# Reading a VapC Interface, One Mutation at a Time

## The surface being covered

The target is the ribonuclease VapC from Alphaproteobacteria, or perhaps one domain of it. VapC proteins are the toxin halves of bacterial toxin-antitoxin pairs.

Target sequence: MTSVVFDASAVLALVRDEPGADKVAPHVGRAAISAVNLQEVVKELLLSGLDEPTTRELLDELRLDVRAHDVAAAYAAAALHAQTRQYGRGLGDRSCLALAMQLGVPALTADREWKKVRVKNLKLEHIR

The binder is a minibinder of three helices.

Starting binder sequence: MKKERRKILLIIVFALILFIAKTDGSDSREERRKRYKKAKKKVKGMSIEELKEYMKELKAALQ

Backbone model:
């Protein structure tokens, strides 16, 4: 069963062994991620020097429940714009939050700027 | 040297993730966290070849 939604920073903290990795690891096999956030993770890993086959193998082992950014997701993320635009967040951040609200589980993040975010029915867990 | 160290760290992370993935859904977050920390300590002493073999063993055990 899915217990959290990962944003990109949470996944990167785990796979790079950054502070907070030990708070992400327990959710492996129990987490969903928006495909938009997955794109950001893949981009960062490729930029750091991993090849695509290694990146794919690593991320496949996390057994993420990858959720497409379909029409419903687009509308849900867009609906958060007014409440979140002041934080300078991109489309990926809103996709993550919308997915967490849809699934009724917390969004797990390493991004300290999310400590200020207040959205009805949204729960955030900070790994550092 | 940096690319090689990064590859070693990723292999270590693979092993740690696979070790955690062996748990069923009944394990608490704290037990999983402890298991992750223990696995991390175990794999830090392994060579690249030892890590690759360990990953194969973990994958086989998950079947």
């Amino acid at each position: 069963m899915t217990s959290v939604v990962f944003d990109a920073s949470a996944v990167l903290a785990l796979v790079r062994d950054e502070p907070g990795a030990d708070k992400v690891a327990p959710h492996v096999g129990r987490a969903a991620i928006s495909a938009v956030n997955l794109q950001e993770v893949v981009k960062e890993l490729l930029l750091s020097g991993l090849d695509e086959p290694t990146t794919r193998e690593l991320l496949d082992e996390l057994r993420l429940d990858v959720r497409a950014h379909d029409v419903a997701a687009a509308y849900a993320a867009a609906a958060l714009h007014a409440q979140t635009r002041q934080y300078g967040r991109g489309l990926g951040d809103r996709s993550c939050l919308a997915l967490a609200m849809q699934l009724g589980v917390p969004a797990l993040t390493a991004d300290r700027e999310w400590k200020k975010v207040r959205v009805k029915n949204l729960k955030l867990e900070h790994i550092r | 040297m940096k690319k090689e160290r990064r590859k070693i760290l990723l292999i270590i992370v693979f092993a740690l993730i696979l070790f955690i993935a062996k748990t069923d859904g009944s394990d608490s977050r704290e037990e999983r966290r402890k298991r992750y920390k223990k696995a991390k300590k175990k794999v830090k002493g392994m060579s690249i070849e030892e890590l690759k073999e360990y990953m194969k063993e973990l994958k086989a055990a998950l079947q």

Structures and outcomes alike are computed: each effect comes from a structure prediction model's view of the interface, and no experiment has confirmed any of them.

The binder covers a surface of mixed character. One part is a helical stretch of the target running from Leu14 to His27, with greasy residues (Leu14, Val15, Ala25) set among acids (Asp17, Asp22). Next to it lies a loop with Val28 and Arg30. Another part is a helix offering Glu57, Leu58, Glu61 and Leu62, with Ser48 and Leu50 nearby. The binder meets this surface with helix 1, helix 2 and the loop between them, while helix 3 stays mostly at the edge.

In each problem below, a variant is compared with the reference, meaning the best design so far. A variant predicted to do better becomes the new reference, and all its mutations are kept.

## Helix 1, helix 2 and the loop between them

Problem: Does the Phe14Met/Leu18Asn variant enhance binding of the binder to the target?

Solution: No, it is predicted to reduce binding, so the starting design stays the reference. Both residues sit on helix 1. Phe14 rests against the target's Glu57, Leu58 and Glu61, and Leu18 also touches Glu61. The variant yields no pose that can be trusted, so its new contacts are unknown. The pair probably sacrifices nonpolar bulk, but the two mutations cannot be judged separately.

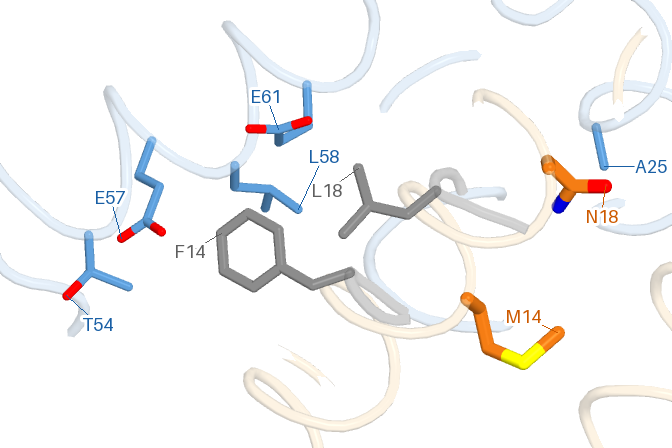
Phe14Met/Leu18Asn near the target's Glu57, Leu58 and Glu61, with the old side chains gray, the new ones orange and the target's residues blue. Here and below, any dashes link polar atoms that lie close in one sampled model; a bond that most other predictions lack is treated as absent in the text.

Problem: What happens to binding if we go with Arg32Glu?

Solution: It gets much weaker, by prediction, and the reference is unchanged. On helix 2, the Arg32 side chain hydrogen-bonds to the target's backbone at Pro26 and Val28 and lies against Pro26 and Arg30. No reliable pose emerges for Glu32. The acid would remove the like-charge clash with the target's Arg30, yet losing arginine's hydrogen bonds probably costs more.

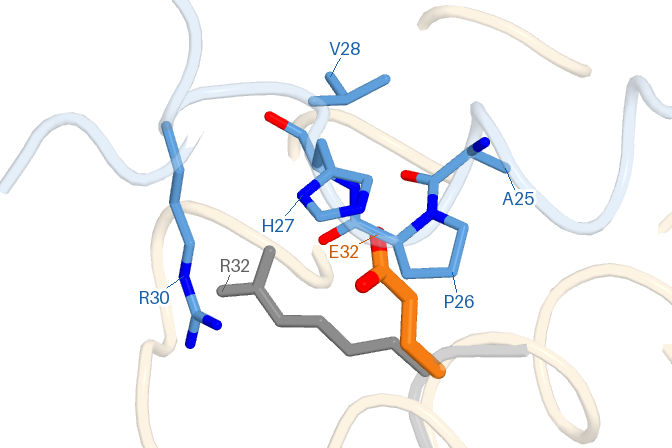
Arg32Glu, laid onto the earlier pose, beside the target's Pro26, Val28 and Arg30.

Problem: Were the binder to carry Asp24Ala, how would it fare against the target relative to the reference?

Solution: Likely better than the reference, so Ala24 is carried forward. This loop residue has little to do with the target either way: Asp24 only grazes the target's Arg30, and Ala24 only grazes Arg63. Giving up an acid near an arginine would not normally be expected to help, and the contacts do not explain the gain.

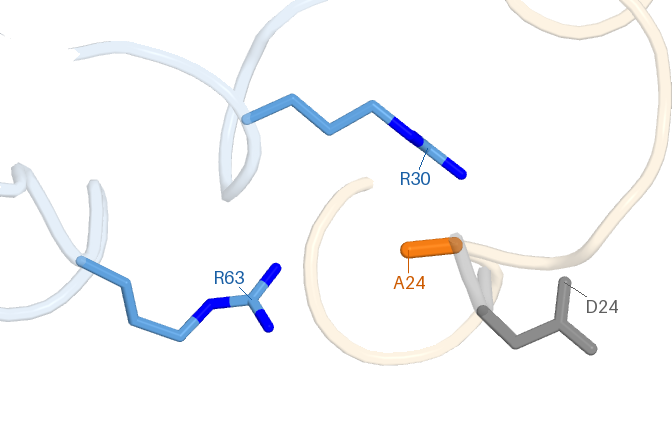
Asp24Ala near the target's Arg30 and Arg63, with the old binder laid onto the new pose.

Problem: Had the design carried Val13Tyr, would it have held onto the target more firmly?

Solution: No, far less firmly, according to the prediction, and the reference stays. Val13, on helix 1, nestles against the target's Val15, one small greasy side chain against another. With Tyr13 the pose is no longer dependable. Tyrosine is much larger and also polar at its tip, so it is probably too big for this spot.

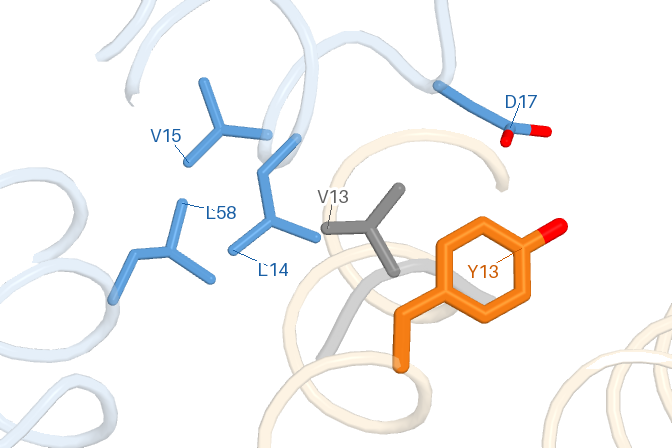
Val13Tyr beside the target's Leu14, Val15, Asp17 and Leu58.

## The facing sides of helix 1 and helix 2

Problem: Tighter or looser binding after Phe14Arg/Arg29Glu?

Solution: Tighter, the model predicts, and both mutations join the reference. On helix 1, Phe14 leans on the target's Thr54, Glu57 and Leu58; Arg14 instead forms salt bridges with Glu57 and Glu61 while still covering Leu58. On helix 2, Arg29 touches Pro26 and His27 and pairs with Glu125. Glu29 keeps the first two contacts and adds a hydrogen bond to His27, but now sits near Glu125 with the same charge. Arginine's positive charge between two glutamates is a likely contributor, though the variant does not separate the two changes.

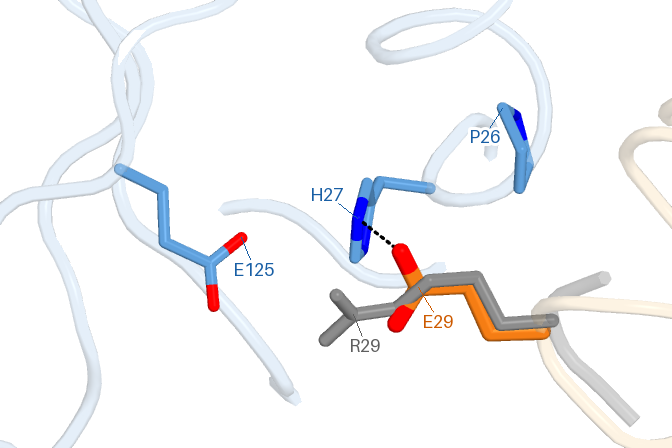
Arg29Glu beside the target's Pro26, His27 and Glu125.

Problem: Does the Ile20Asp variant enhance binding of the binder to the target?

Solution: No, it is predicted to reduce binding, and Ile20 remains. Near the end of helix 1, Ile20 packs against the target's Ala25 and Val28. Asp20 swaps that for a salt bridge with Arg30, and the whole pose shifts. Leu9 and Leu10 pick up new contacts, while Val13 loses Val15 and Ile17 loses Glu61 and Leu62. A charged side chain probably suits this greasy patch poorly, even with an arginine in reach.

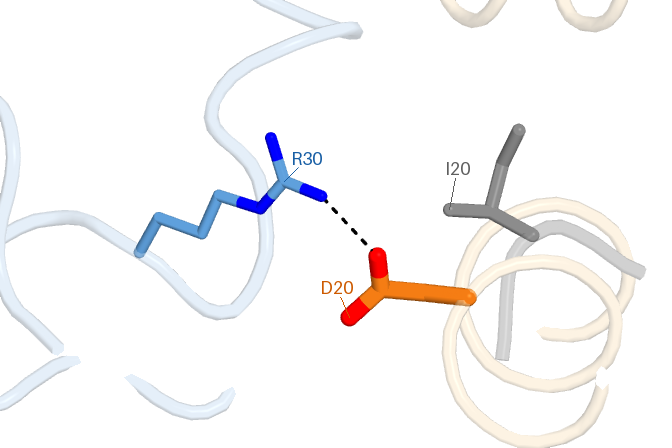
Ile20Asp near the target's Arg30, with the old binder laid onto the new pose.

Problem: What happens to binding if we go with Ile8Leu?

Solution: It improves, by prediction, and Leu8 enters the reference. Neither the old nor the new side chain on helix 1 has a steady contact with the target. The one recorded gain is elsewhere, where the backbone of Asp27 in the loop hydrogen-bonds to the target's Arg30. Swapping two greasy residues of equal size is a mild change, and the contacts do not account for the benefit.

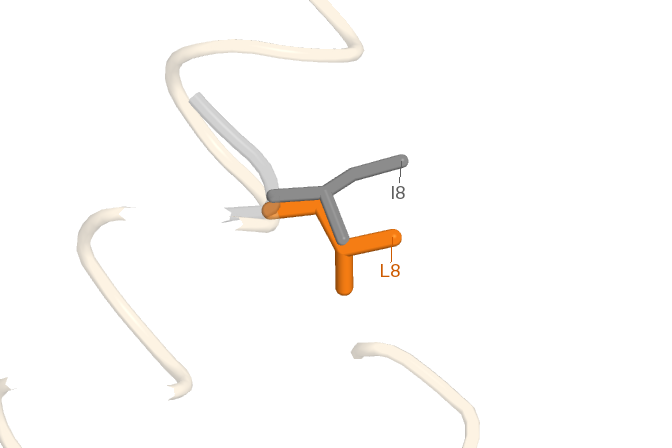
Ile8Leu on helix 1, with no target residue close enough to be drawn.

Problem: Were the binder to carry Arg33Ala/Val43Ala/Ala61Ile, how would it fare against the target relative to the reference?

Solution: Likely far worse than the reference, which stays as it is. On helix 2, Arg33 lies over the target's Asp22, Lys23 and Pro26 and makes a salt bridge with Asp22; Ala33 keeps only Pro26. Positions 43 and 61 have no steady contact before or after. Losing the charge pair with Asp22 probably hurts, but three mutations arrive together, so the blame cannot be assigned.

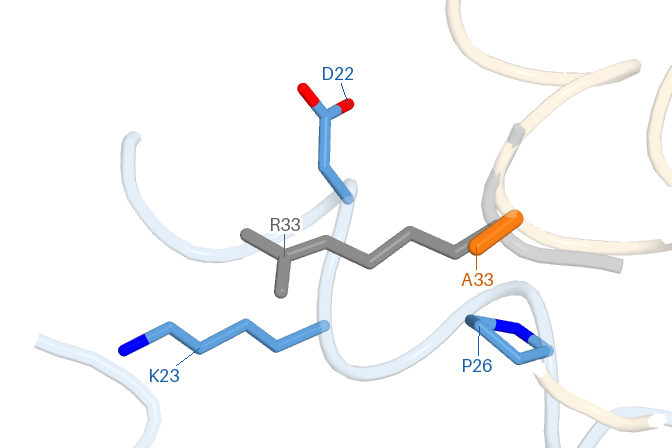
Arg33Ala beside the target's Asp22, Lys23 and Pro26.

## The two ends of helix 1

Problem: Had the design carried Leu10Lys/Ser47Asn/Met55Leu, would it have held onto the target more firmly?

Solution: No, far less firmly, in the model's estimate, and none of the three is kept. Leu10 on helix 1 just skims the target's Leu50, Thr54 and Leu58, while Ser47 and Met55 have no steady contact. The variant's pose is too uncertain to read. A charged lysine facing two leucines is a plausible part of the trouble, but the three changes are not separated.

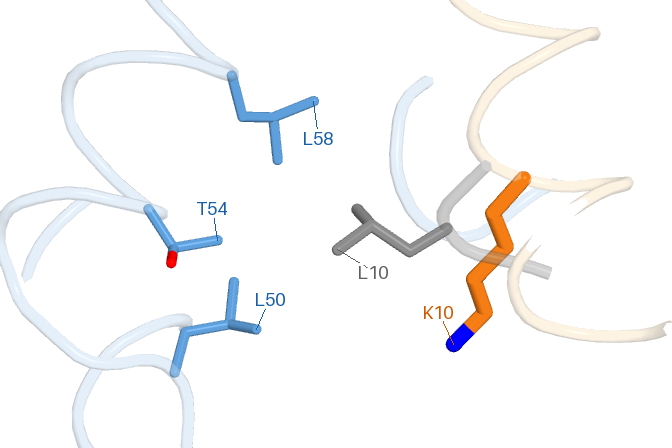
Leu10Lys near the target's Leu50, Thr54 and Leu58.

Problem: Tighter or looser binding after Leu10Arg/Arg32Leu/Leu62Phe?

Solution: Much looser, by prediction, so the reference holds. Arg10 has no steady contact. Leu32 still touches the target's Pro26 but drops the hydrogen bonds to the backbone of Pro26 and Val28. Phe62, on helix 3, loses even the slight touch Leu62 had on Arg63. The pose shifts too: Tyr36 gains Ala21, while Val13, Ile17 and Ile20 lose Val15, Glu61 and Val28 respectively. Leucine cannot hydrogen-bond through its side chain, which likely matters at position 32, though no single mutation can be blamed.

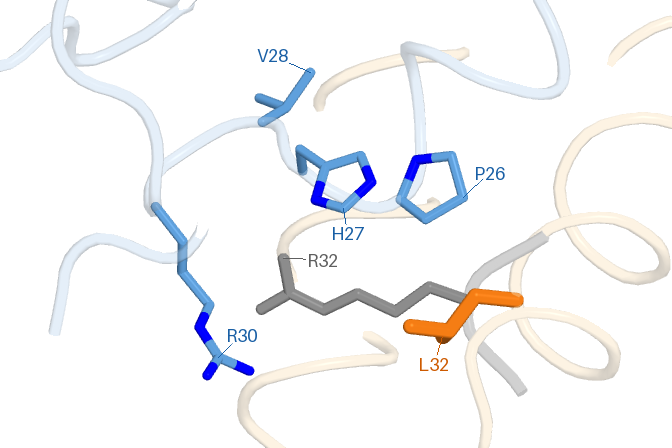
Arg32Leu beside the target's Pro26, His27, Val28 and Arg30.

Problem: Does the Ile20Gly variant enhance binding of the binder to the target?

Solution: No, it is predicted to reduce binding severely, and Ile20 stays in the reference. Here Ile20 packs on the target's Val28; Gly20 has no steady contact at all. The pose shifts, bringing Lys3 onto Leu50 and Lys7 into a salt bridge with Glu57, while Arg14 loses its own bridge to Glu57, Val13 loses Val15 and Ile17 loses Glu61. Glycine has no side chain to cover Val28, which is probably part of the cost.

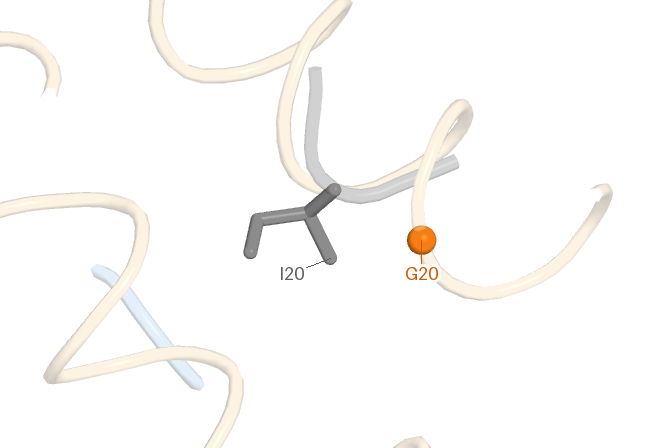
Ile20Gly with the old binder laid onto the new pose, and no target residue close enough to be drawn.

Problem: What happens to binding if we go with Ile20Ala/Gly25Asp/Ala60Glu?

Solution: It improves, the model predicts, and all three mutations are carried forward. Ala20 still packs on the target's Val28. In the loop, Gly25 had a backbone hydrogen bond to Arg30, whereas Asp25 only brushes it. Position 60 on helix 3 touches nothing steadily in either form. Elsewhere, Asp27 loses its backbone hydrogen bond to Arg30, Arg32 its bond to the backbone of Val28, and Tyr36 its contact with Leu14. With contacts mostly lost, the gain goes unexplained, and it belongs to the trio.

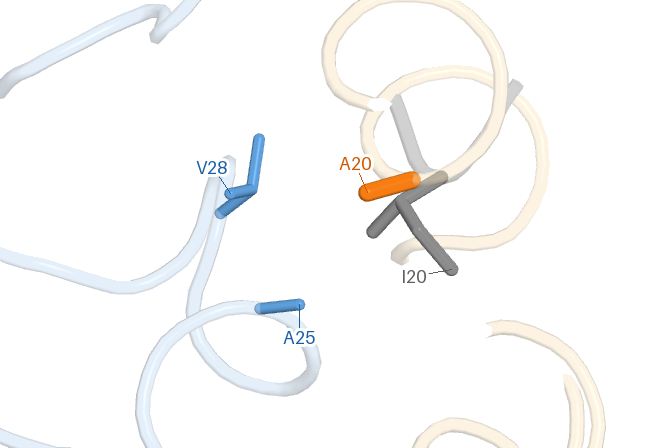
Ile20Ala beside the target's Ala25 and Val28.

## The loop and the helices that flank it

Problem: Were the binder to carry Ser26Thr/Arg35Ile/Ala61Ile, how would it fare against the target relative to the reference?

Solution: Likely far worse than the reference, which is unchanged. Ser26 in the loop has no steady contact, and Thr26 merely brushes the target's Arg30. Arg35 on helix 2 and Ala61 on helix 3 are clear of the target before and after. The contacts give no reason for so large a drop, and the variant does not show which mutation matters.

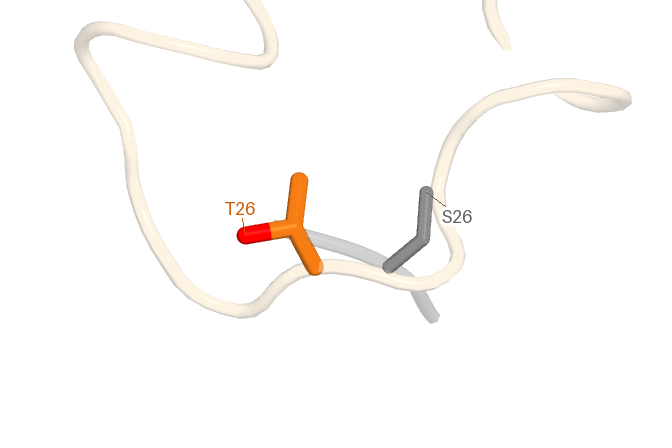
Ser26Thr in the loop, with no target residue close enough to be drawn.

Problem: Had the design carried Ala20Val, would it have held onto the target more firmly?

Solution: No, far less firmly, by prediction, and Ala20 stays. On paper the contacts look richer: Val20 packs on both Ala25 and Val28 of the target, Asp25 gains a backbone hydrogen bond to Arg30, and Arg32 regains one to the backbone of Val28. Only Ile17's contact with Leu14 is lost. Size alone is a poor explanation, since the larger isoleucine sat here in earlier references. The contacts leave this result open.

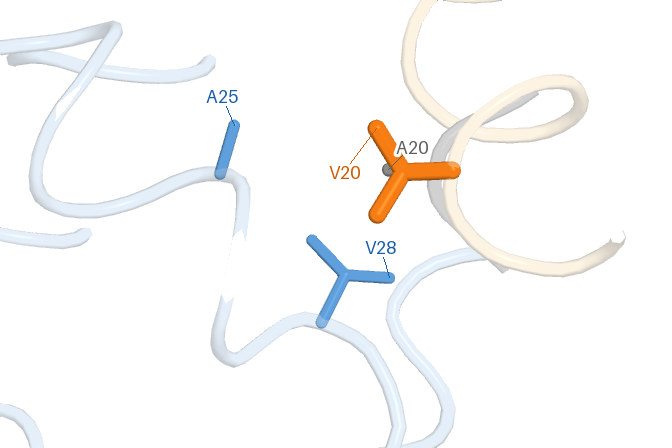
Ala20Val beside the target's Ala25 and Val28.

Problem: Tighter or looser binding after Arg6Ala/Arg14Lys/Asp25Ala?

Solution: Much looser, the model predicts, so all three residues stay as they were. Near the start of helix 1, the Arg6 side chain hydrogen-bonds to the backbone of the target's Ser48; Ala6 touches nothing steadily. Lys14 keeps the salt bridge with Glu57 but only packs on Glu61, where Arg14 bridges both. Ala25 gains a backbone hydrogen bond to Arg30, and Tyr36 gains Leu14. The lost polar contacts on helix 1 probably outweigh these gains, but their shares are unknown.

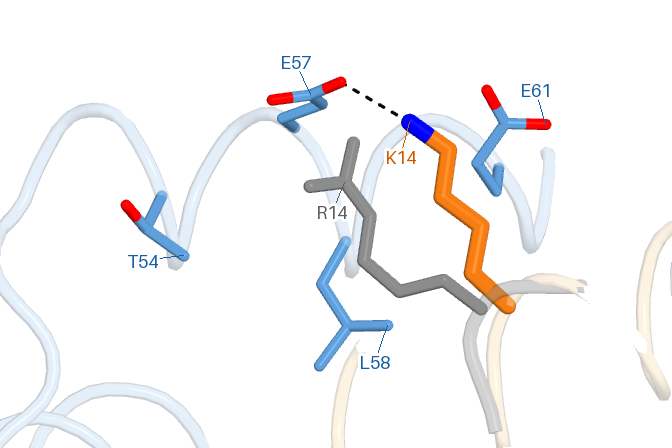
Arg14Lys near the target's Thr54, Glu57, Leu58 and Glu61.

Problem: Does the Asp27Leu variant enhance binding of the binder to the target?

Solution: No, binding is predicted to be essentially unaltered, and Asp27 is retained. Neither side chain makes steady contact from the loop. Around it, the backbone hydrogen bond to the target's Arg30 passes from Ala24 to Thr23, and Arg33 loses Pro26. A side chain that does not touch the target probably has little direct say in binding.

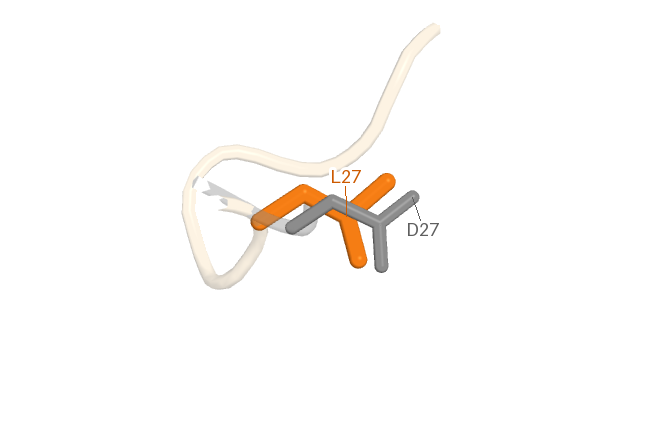
Asp27Leu in the loop, with no target residue close enough to be drawn.

Problem: What happens to binding if we go with Arg33Ala/Arg35Ile?

Solution: It gets much weaker, by prediction, and the reference stands. Ala33 barely reaches the target's Pro26 and has lost the salt bridge with Asp22. Position 35 has no steady contact in either form. The pose shifts: Lys40 now bridges Asp22 and Arg32 gains the backbone of Val28, but Val13 loses Val15 and Ile17 loses Glu61 and Leu62. The missing positive charge at position 33 is a likely factor, though Arg35Ile may contribute.

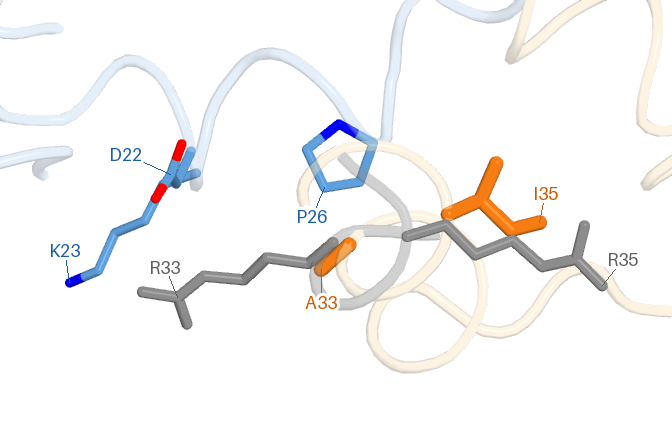
Arg33Ala/Arg35Ile beside the target's Asp22, Lys23 and Pro26.

Problem: Were the binder to carry Arg33Ala/Val43Ala, how would it fare against the target relative to the reference?

Solution: Likely far worse than the reference, which keeps both original residues. Arg33 again stands to lose its salt bridge with the target's Asp22 and its packing on Lys23 and Pro26, while Val43 has no steady contact to lose. The variant's own pose is not trustworthy. An alanine cannot replace arginine's charge, which fits the drop without proving the cause.

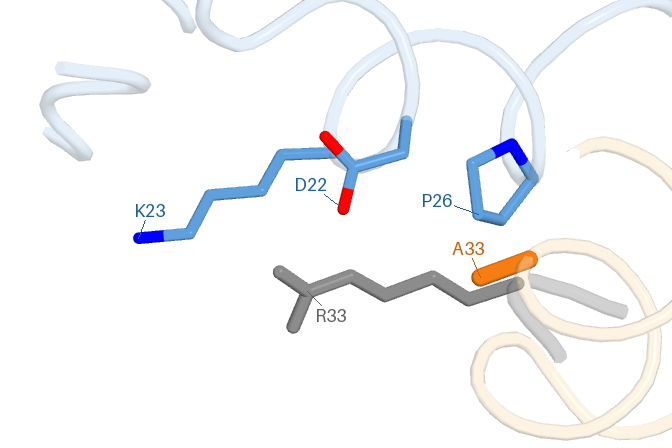
Arg33Ala, laid onto the earlier pose, beside the target's Asp22, Lys23 and Pro26.

The overall best is therefore the reference that the Ile20Ala/Gly25Asp/Ala60Glu variant established. It also carries Ile8Leu, Phe14Arg, Asp24Ala and Arg29Glu, and is predicted to bind far better than the starting design.

Final binder sequence: MKKERRKLLLIIVRALILFAAKTADSDSEEERRKRYKKAKKKVKGMSIEELKEYMKELKEALQ

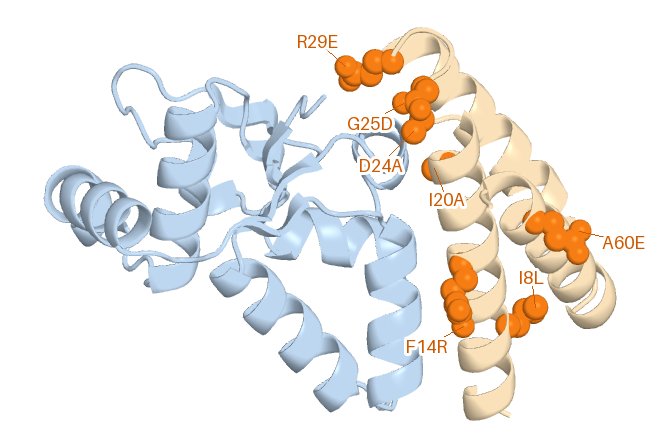
The whole final complex, with the target pale blue, the binder pale orange and the side chains that differ from the start shown as orange spheres.

## What this target wants from a binder

The predictions favor a small greasy residue at position 13, where valine meets the target's Val15 and tyrosine fares far worse. Ile17 and Leu18 line the same helix, against Leu14, Glu61 and Leu62 of the target. At position 20, alanine is in the best design; aspartate and glycine both lose to isoleucine, and valine loses to alanine for reasons the contacts do not show.

Positive charge suits the acids. Arg14 bridges the target's Glu57 and Glu61, Arg33 and Lys37 bridge Asp22, and Lys40 and Lys44 reach Asp17. Every variant with Arg33Ala falls far behind, though always with another mutation alongside. The lysines were never varied, so their value rests on contacts alone.

Side chains that hydrogen-bond to the target's backbone also look worth keeping. Arg32 does this at Pro26, and replacing it with glutamate alone is predicted to be very costly. Arg6 does it at Ser48, but was removed only in company.

What to avoid, on this evidence, is a bulky residue at position 13, a charge at position 20, and the loss of arginine at 32 or 33. Lysine or arginine at position 10 appears only in losing combinations, so caution there is reasonable but unproven. Finally, positions without contacts are not automatically free: Ile8Leu is predicted to help with no contact of its own, while Asp27Leu changes almost nothing.